The target is the bacterial transcription-repair coupling factor.

Target sequence: MNQKYLTTEELSECIKYDSKTIRRKLKDTVLIEGIHYFRPFGGRKILYIWEQIEEDMFKVPAINTLMAGVH

Starting antibody Fv, numbered sequentially along each chain: VH: QVQLVQSGAEVKKPGSSVKVSCKASGGDFDTSIFSWVRQAPGQGLEYLGEVLVILDVTNYNKKFKGRVTITADKSTSTAYMELSSLRSEDTAVYYCARDLTEEIIQGLHFAYWGQGTMVTVSS VL: DVVMTQSPLSLPVTLGQPASISCRSSQSPPGRKGNENFNWFQQRPGQSPRRLIYKASKRASGVPDRFSGSGSGTDFTLKISRVEAEDVGVYYCMQLGRYTKTFGQGTKLEIK

Predicted complex (target, then binder):
């Protein structure tokens, strides 16, 4: 089974939030390091783990409501 | 240890509003989701809505269409639910419930409950 | 939207005997796994609800091992292997929706 790893910009295309919203509002509140993203080689680059995000994205109705209002 | 303590019972007239408080201790208040669930006498549980504190975003059960307002105050670690335009059928025990985001990821929903607040609406 | 139907609504049980409660949802929950966000709650007389089962089959902290859950998709079951007097109360299933959380009607368990 192959994991898809996404840049912030690629994730933005998948979930329909802009990259600023992902960085400022979603990262480290609902997208958790070690679960939904990691830093290859401990560097500054962030790769999001799509299968985990897809699995978890519907677990908070308040986030879903926010996502429906932001495009 | 997570604990939730709610404000006391209220008796209200139809057409008025009620605001119930839920004081939280333990856990990280900012990454909490506070939900409100009510139970009319002899009836089941009904979800009203929630707030995710750190983002200040809310979701409401559409059945209540604008009558419910849910807020959180970080400085007092207290969540609030206000129900407006009260009717006799709003007579119920109102519960707050709390989730931490890391527990929701594990599939735990409504992990911690307050003691309930009886709201009686009578003319 | 989602309707959660519990059966039976009233469940009289002899002490020490098993009990079984079913819950059927009108739609599968959002997400891909079918049971990830399905929970059972117990409400003893005069008390707040408490967590009982999460992920359809996992016991919450402090829940005795006589409680077990199973199911996925739209059909779920809660079982008590040997009913004790402290198990009297109302049992609710709950399913996460995209914009709501939906409880079943409740099953009142009583000792006959």
């Amino acid at each position: 089974m192959n994991q898809k790893y996404l840049t912030t910009e690629e994730l933005s295309e998948c979930i329909k939030y802009d990259s600023k919203t992902i960085r400022r509002k979603l990262k480290d509140t609902v997208l958790i390091e070690g679960i939904h993203y990691f830093r290859p080689f401990g560097g500054r680059k962030i790769l999001y783990i799509w299968e985990q995000i897809e699995e978890d994205m519907f677990k908070v109705p308040a986030i879903n409501t926010l996502m429906a209002g932001v495009h | 240890q997570v604990q939730l303590v709610q404000s006391g019972a209220e008796v209200k007239k139809p057409g008025s509003s009620v605001k119930v408080s839920c004081k939280a201790s333990g856990g990280d208040f900012d990454t909490s989701i506070f939900s409100w669930v009510r139970q009319a006498p002899g009836q089941g549980l009904e979800y009203l809505g929630e707030v995710l504190v750190i983002l200040d975003v809310t979701n409401y059960n559409k059945k209540f269409k604008g009558r419910v307002t849910i807020t959180a105050d970080k400085s007092t670690s207290t969540a609030y639910m206000e129900l407006s335009s009260l009717r006799s059928e709003d007579t119920a025990v109102y519960y707050c419930a709390r989730d931490l985001t890391e527990e929701i990821i594990q599939g735990l929903h409504f992990a911690y409950w307050g003691q309930g607040t009886m709201v009686t609406v009578s003319s | 939207d989602v309707v959660m139907t519990q059966s039976p609504l009233s469940l009289p049980v002899t002490l020490g005997q098993p009990a079984s409660i079913s819950c059927r949802s009108s739609q599968s929950p959002p997400g891909r796994k079918g049971n990830e966000n399905f929970n059972w709650f117990q409400q003893r007389p005069g008390q707040s609800p408490r967590r009982l089962i999460y992920k359809a089959s996992k016991r919450a902290s402090g829940v005795p091992d006589r409680f077990s859950g199973s199911g996925s998709g739209t059909d779920f079951t809660l079982k008590i292997s040997r009913v004790e007097a402290e198990d009297v109360g109302v049992y609710y299933c709950m399913q996460l929706g995209r914009y709501t959380k939906t409880f079943g009607q409740g099953t009142k368990l009583e000792i006959k």

Every structure and binding outcome here is computed, and none is measured.

## Variant 1: heavy T101W

If heavy T101W is introduced, predicted binding improves over the starting design. The threonine in CDR-H3 only grazes target T29. Tryptophan lies against target V30, D56 and M57 and hydrogen-bonds to the backbone of V30. Its large ring, which carries a hydrogen-bond donor, probably fills space that threonine cannot reach. This variant becomes the working design.

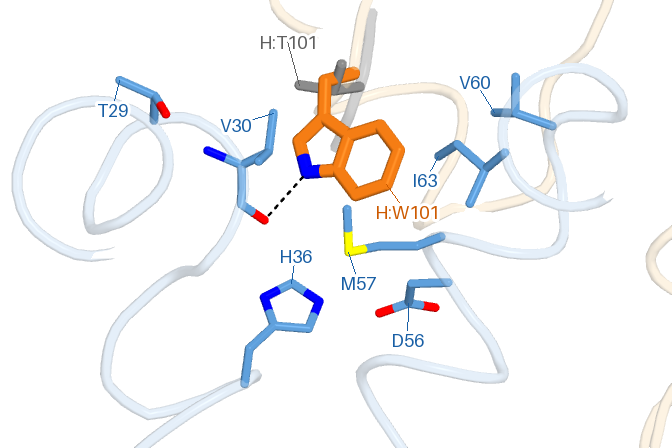
Heavy T101W, with the old side chain in gray, the new one in orange, and target residues including T29, V30, D56 and M57 in blue. Throughout, dashed lines are the polar contacts of just the one model drawn; some don't hold up in repeat predictions, and the text doesn't count them.

## Variant 2: heavy E50S

By the model's reckoning, heavy E50S makes a weaker binder than the working design. The CDR-H2 glutamate rests against target P61 and A62 and hydrogen-bonds to the A62 backbone. Serine makes no lasting contact, and neighboring heavy L52, V57 and N59 lose touch with target I63, L66 and A62, respectively. Glutamate seems to brace this whole stretch, and it stays.

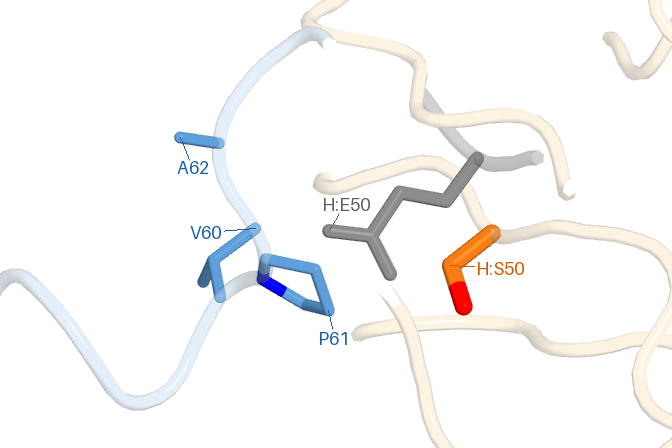
Heavy E50S beside target V60, P61 and A62.

## Variant 3: heavy I54W

As long as heavy I54W is included, the binder is expected to fall far below the working design. In CDR-H2, isoleucine nestles against target K25 and T29 while its backbone hydrogen-bonds to K25. The tryptophan variant cannot be placed reliably on the target, so its contacts are unknown. The ring may be too bulky for this spot, and the swap is dropped.

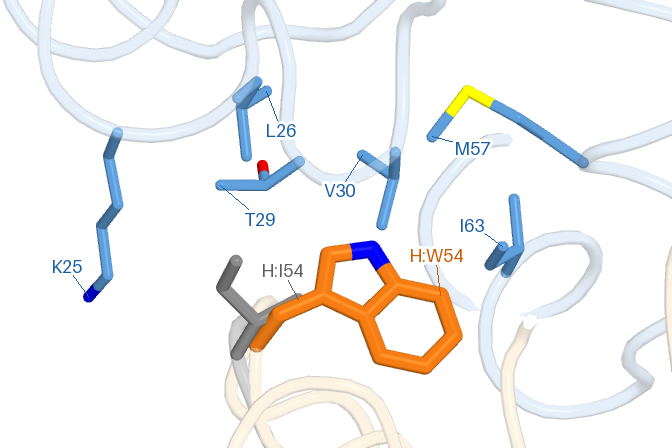
Heavy I54W laid onto the working design's pose, near target K25, L26 and T29.

## Variant 4: light L96A

If light L96A is introduced, predicted binding stays about the same. The CDR-L3 leucine touches target K59 and P61, whereas alanine has no steady contact. The leucine apparently contributes little, a reminder that a visible contact need not be an important one. The working design keeps leucine.

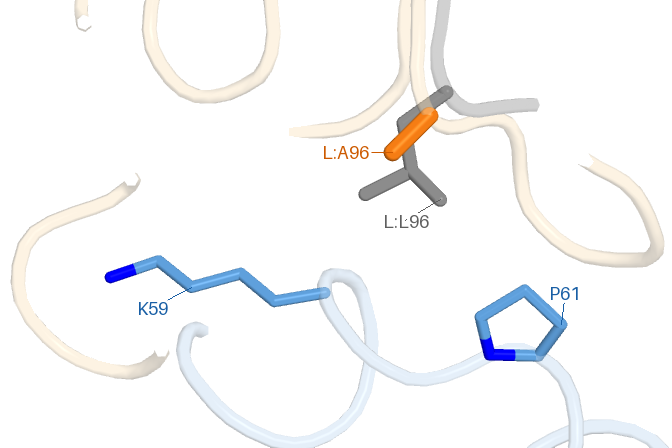
Light L96A beside target K59 and P61.

## Variant 5: heavy I54D

The model rates heavy I54D a weaker binder than the working design. Aspartate only brushes target K25 and T29, and the backbone hydrogen bond to K25 is gone. A nearby lysine might seem to invite an acid, but no salt bridge forms. Taken with the tryptophan result, this suggests a preference for a medium-sized nonpolar side chain, and isoleucine stays.

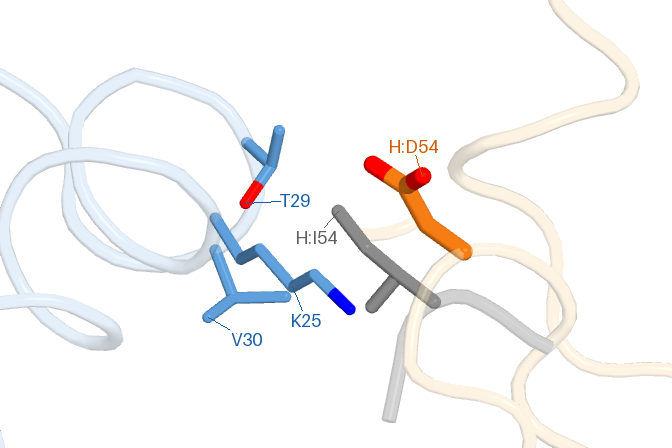
Heavy I54D with target K25, T29 and V30.

## Variant 6: heavy V57Y

With heavy V57Y included, the binder is predicted to underperform the working design. The CDR-H2 valine sits against target A62 and L66. Tyrosine keeps those partners and also reaches target Y17, forming a hydrogen bond to it. The contacts do not explain the decline, though fitting the larger ring may carry a cost. Valine is retained.

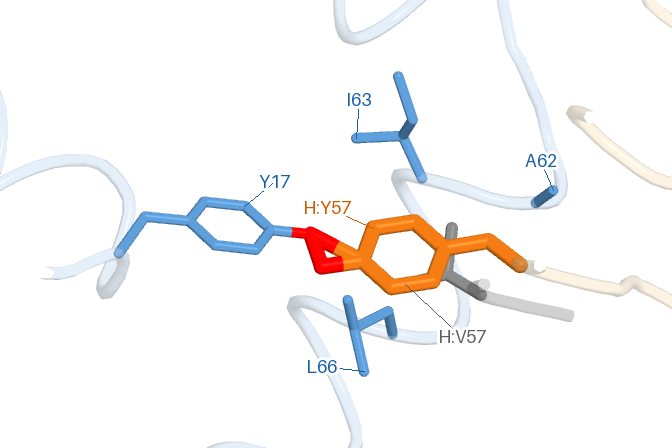
Heavy V57Y among target Y17, A62, I63 and L66.

## Variant 7: heavy E50V

If heavy E50V is introduced, computed binding weakens. Valine just skims target P61 and A62, and its side chain cannot accept the hydrogen bond from the A62 backbone. Since small, polar serine also falls short, the position probably needs both the reach and the carboxylate of glutamate. The working design is unchanged.

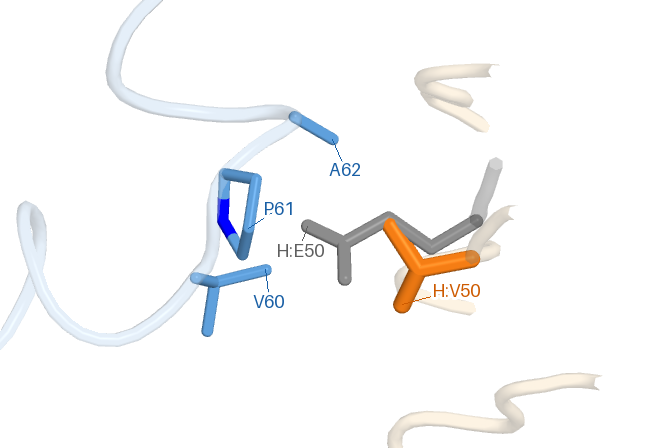
Heavy E50V next to target V60, P61 and A62.

## Variant 8: heavy L55V/G107A

By the model's reckoning, heavy L55V/G107A binds far more weakly than the working design. Before the swaps, heavy L55 in CDR-H2 leans on target Y17 and L26, and heavy G107 in CDR-H3 lightly touches target K59. Afterward there is no trustworthy pose to read. Valine shortens a nonpolar side chain, and alanine may restrict a loop shape that glycine allows, but this variant cannot separate the effects. Neither swap is kept.

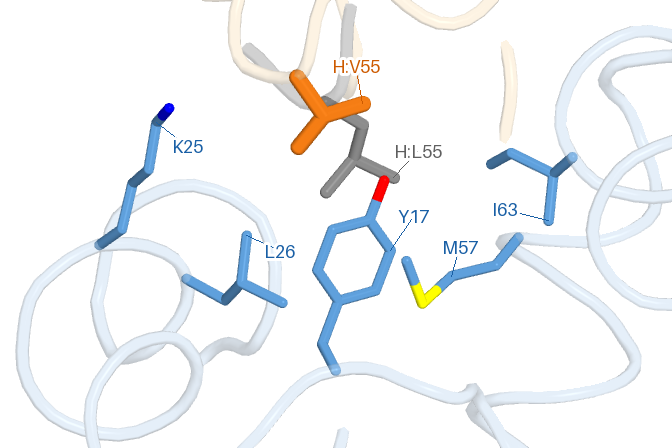
Heavy L55V laid onto the working design's pose, near target Y17, L26 and I63.

## Variant 9: heavy L52F/light K101Y

As long as heavy L52F/light K101Y is included, the binder is expected to outbind the working design. In CDR-H2, phenylalanine keeps leucine's contact with target I63 and extends to V30, while heavy L55 now meets target I63 too. In CDR-L3, tyrosine lies against target P61, as lysine does before the swap.

Aromatic rings suit both aliphatic side chains and the face of a proline, so either swap could supply the gain. Both enter the working design.

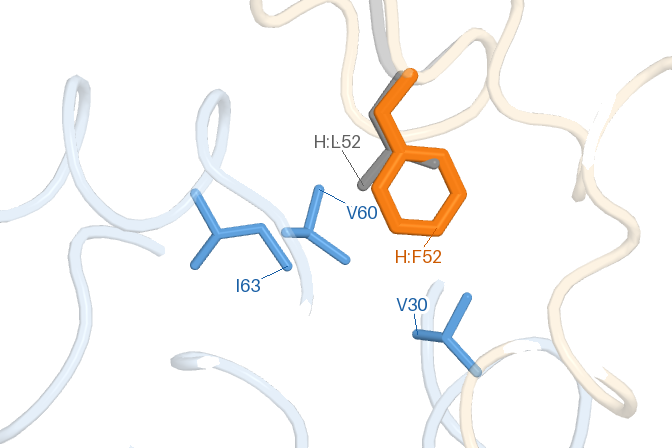
Heavy L52F with target V30, V60 and I63.

## Variant 10: light Y99S

If light Y99S is introduced, modelled binding hardly changes. The CDR-L3 tyrosine runs along target N64, T65 and A68, while serine only grazes target P61 and T65. The ring's contact with this helix therefore seems dispensable. With no clear gain, tyrosine stays.

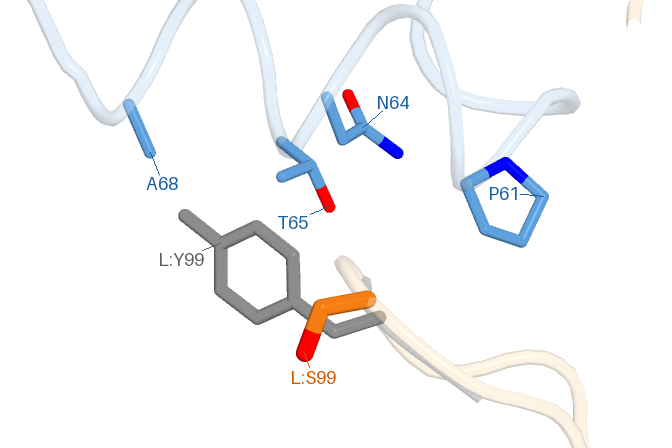
Light Y99S near target P61, N64, T65 and A68.

## Variant 11: heavy L55V/light K33Y

The model judges heavy L55V/light K33Y about as good a binder as the working design. Valine preserves the contact and backbone hydrogen bond with target Y17 but gives up L26 and I63. In CDR-L1, lysine and tyrosine alike scarcely reach target E55.

Valine's tolerance here points toward heavy G107A as the trouble in variant 8, although the accompanying swaps and the background differ. Neither swap is carried forward.

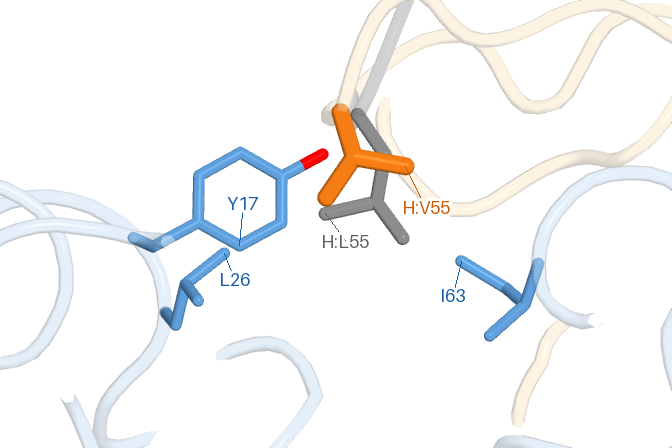
Heavy L55V beside target Y17, L26 and I63.

## Variant 12: heavy W101K/light R32Y

With heavy W101K/light R32Y included, the binder is predicted to trail the working design by a wide margin. Lysine loses tryptophan's hold on target V30 and D56, instead touching T29 and hydrogen-bonding to the D28 backbone. In CDR-L1, arginine's salt bridge to target E54 gives way to a tyrosine that meets target F58 and K59 and hydrogen-bonds to the F58 backbone.

The effects spread. Heavy I105 trades target D56 for I32 and loses its backbone hydrogen bond to target K59, which now forms a salt bridge with light E36. Given variant 1, losing tryptophan is a likely contributor, but the light swap may share the blame. Both are dropped.

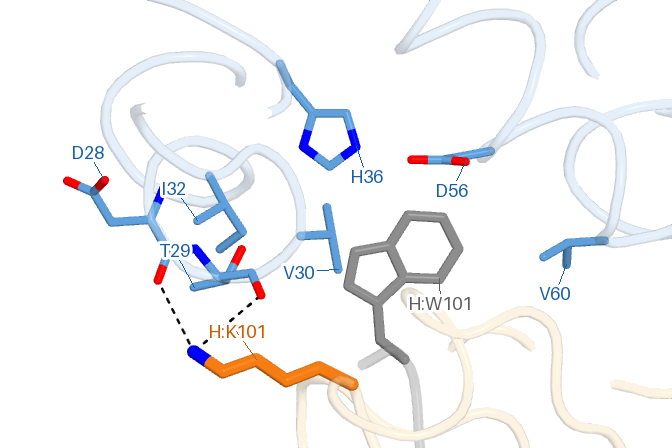
Heavy W101K among target D28, T29, V30 and D56.

## Variant 13: heavy L55W

If heavy L55W is introduced, predicted binding weakens. Tryptophan keeps leucine's partners, target Y17, L26 and I63, and adds V30. However, the backbone hydrogen bond to Y17 disappears, and heavy I54 no longer rests against target K25. The ring may gain its extra surface by nudging the loop out of place. Leucine stays.

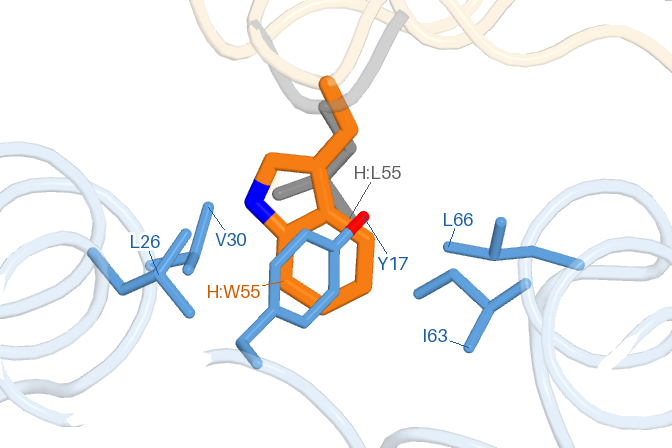
Heavy L55W with target Y17, L26, V30 and I63.

## Variant 14: light Y99M

By the model's reckoning, light Y99M binds about as well as the working design. Methionine still covers target N64 and T65 but misses A68, and heavy N59 settles against target T65. Together with the serine result, this suggests a permissive position. The swap is not adopted.

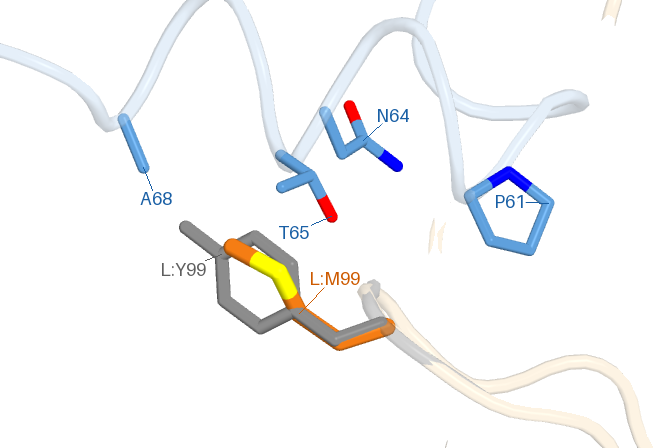
Light Y99M beside target P61, N64, T65 and A68.

## Variant 15: heavy H109Y

With heavy H109Y in place, the binder is expected to track the working design closely. Either ring at this CDR-H3 position lies against target K59, and a new contact between heavy W101 and target V60 brings no evident benefit. The rings appear to do the same job, and histidine remains.

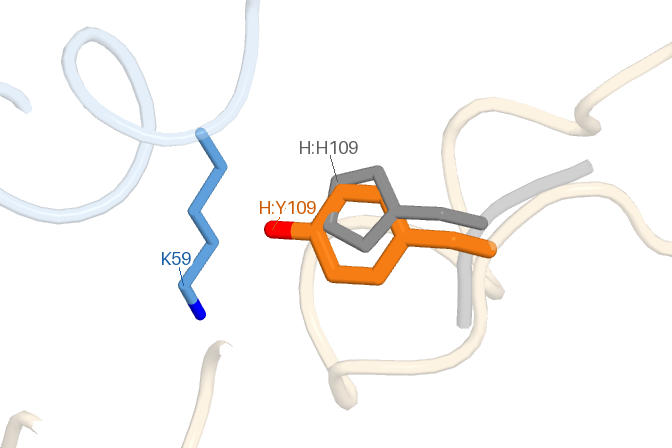
Heavy H109Y next to target K59.

## Variant 16: heavy I33L

If heavy I33L is introduced, computed binding improves. Both isoleucine and leucine at this CDR-H1 position touch target V60, so the contacts alone do not explain the gain. The side chains are the same size but branch differently, and leucine may fit the valine more comfortably. The swap joins the working design.

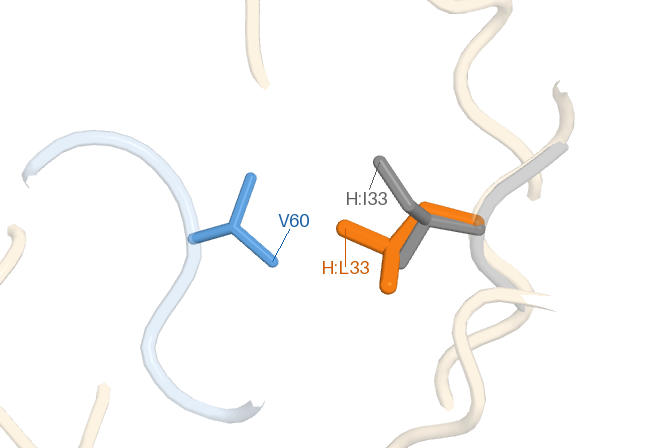
Heavy I33L beside target V60.

## Variant 17: heavy V57I

The model rates heavy V57I about level with the working design. Isoleucine keeps valine's contacts with target A62 and L66 and adds I63, but heavy L55 loses its backbone hydrogen bond to target Y17. The gain and loss may cancel, and valine stays.

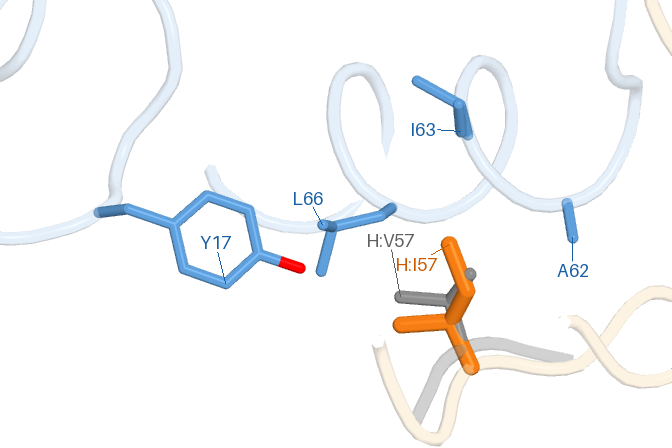
Heavy V57I among target Y17, A62, I63 and L66.

## The overall best design

Variant 16 ranks highest, carrying heavy I33L/L52F/T101W and light K101Y. It is predicted to bind far better than the starting design, and its interface is modelled with confidence.

Final sequence: VH: QVQLVQSGAEVKKPGSSVKVSCKASGGDFDTSLFSWVRQAPGQGLEYLGEVFVILDVTNYNKKFKGRVTITADKSTSTAYMELSSLRSEDTAVYYCARDLWEEIIQGLHFAYWGQGTMVTVSS VL: DVVMTQSPLSLPVTLGQPASISCRSSQSPPGRKGNENFNWFQQRPGQSPRRLIYKASKRASGVPDRFSGSGSGTDFTLKISRVEAEDVGVYYCMQLGRYTYTFGQGTKLEIK

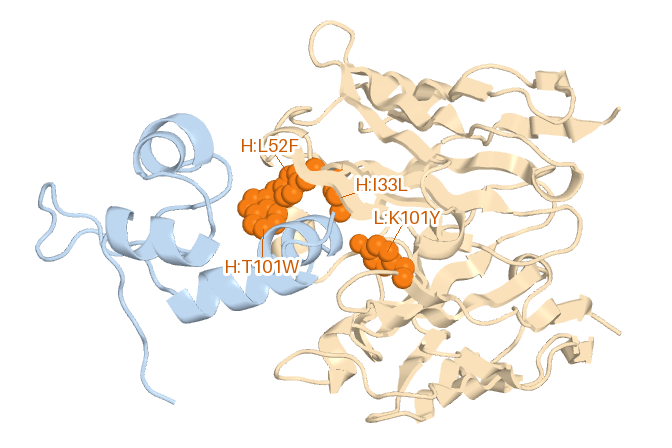
The whole final complex, with the target in pale blue, the binder in pale orange, and side chains that differ from the start as orange spheres.

## What this target wants

The predictions favor a heavy chain that combines well-fitted nonpolar side chains with hydrogen bonds to the target's backbone. The clearest cases are tryptophan at heavy 101, which engages target V30 and D56, and glutamate at heavy 50, which reaches target A62. Around them, the predictions prefer leucine at heavy 33 against target V60, isoleucine at heavy 54 against target K25 and T29, and modest aliphatic residues at heavy 55 and 57. Phenylalanine at heavy 52 and tyrosine at light 101, facing target I63 and P61 respectively, are favored as a pair.

Light 96 and 99 tolerate smaller side chains, and heavy 109 accepts histidine or tyrosine. The predictions argue against shortening heavy E50, placing aspartate at heavy 54, or putting large aromatic rings at heavy 54, 55 or 57, even where they add contacts. On less direct evidence, they also favor leaving glycine at heavy 107.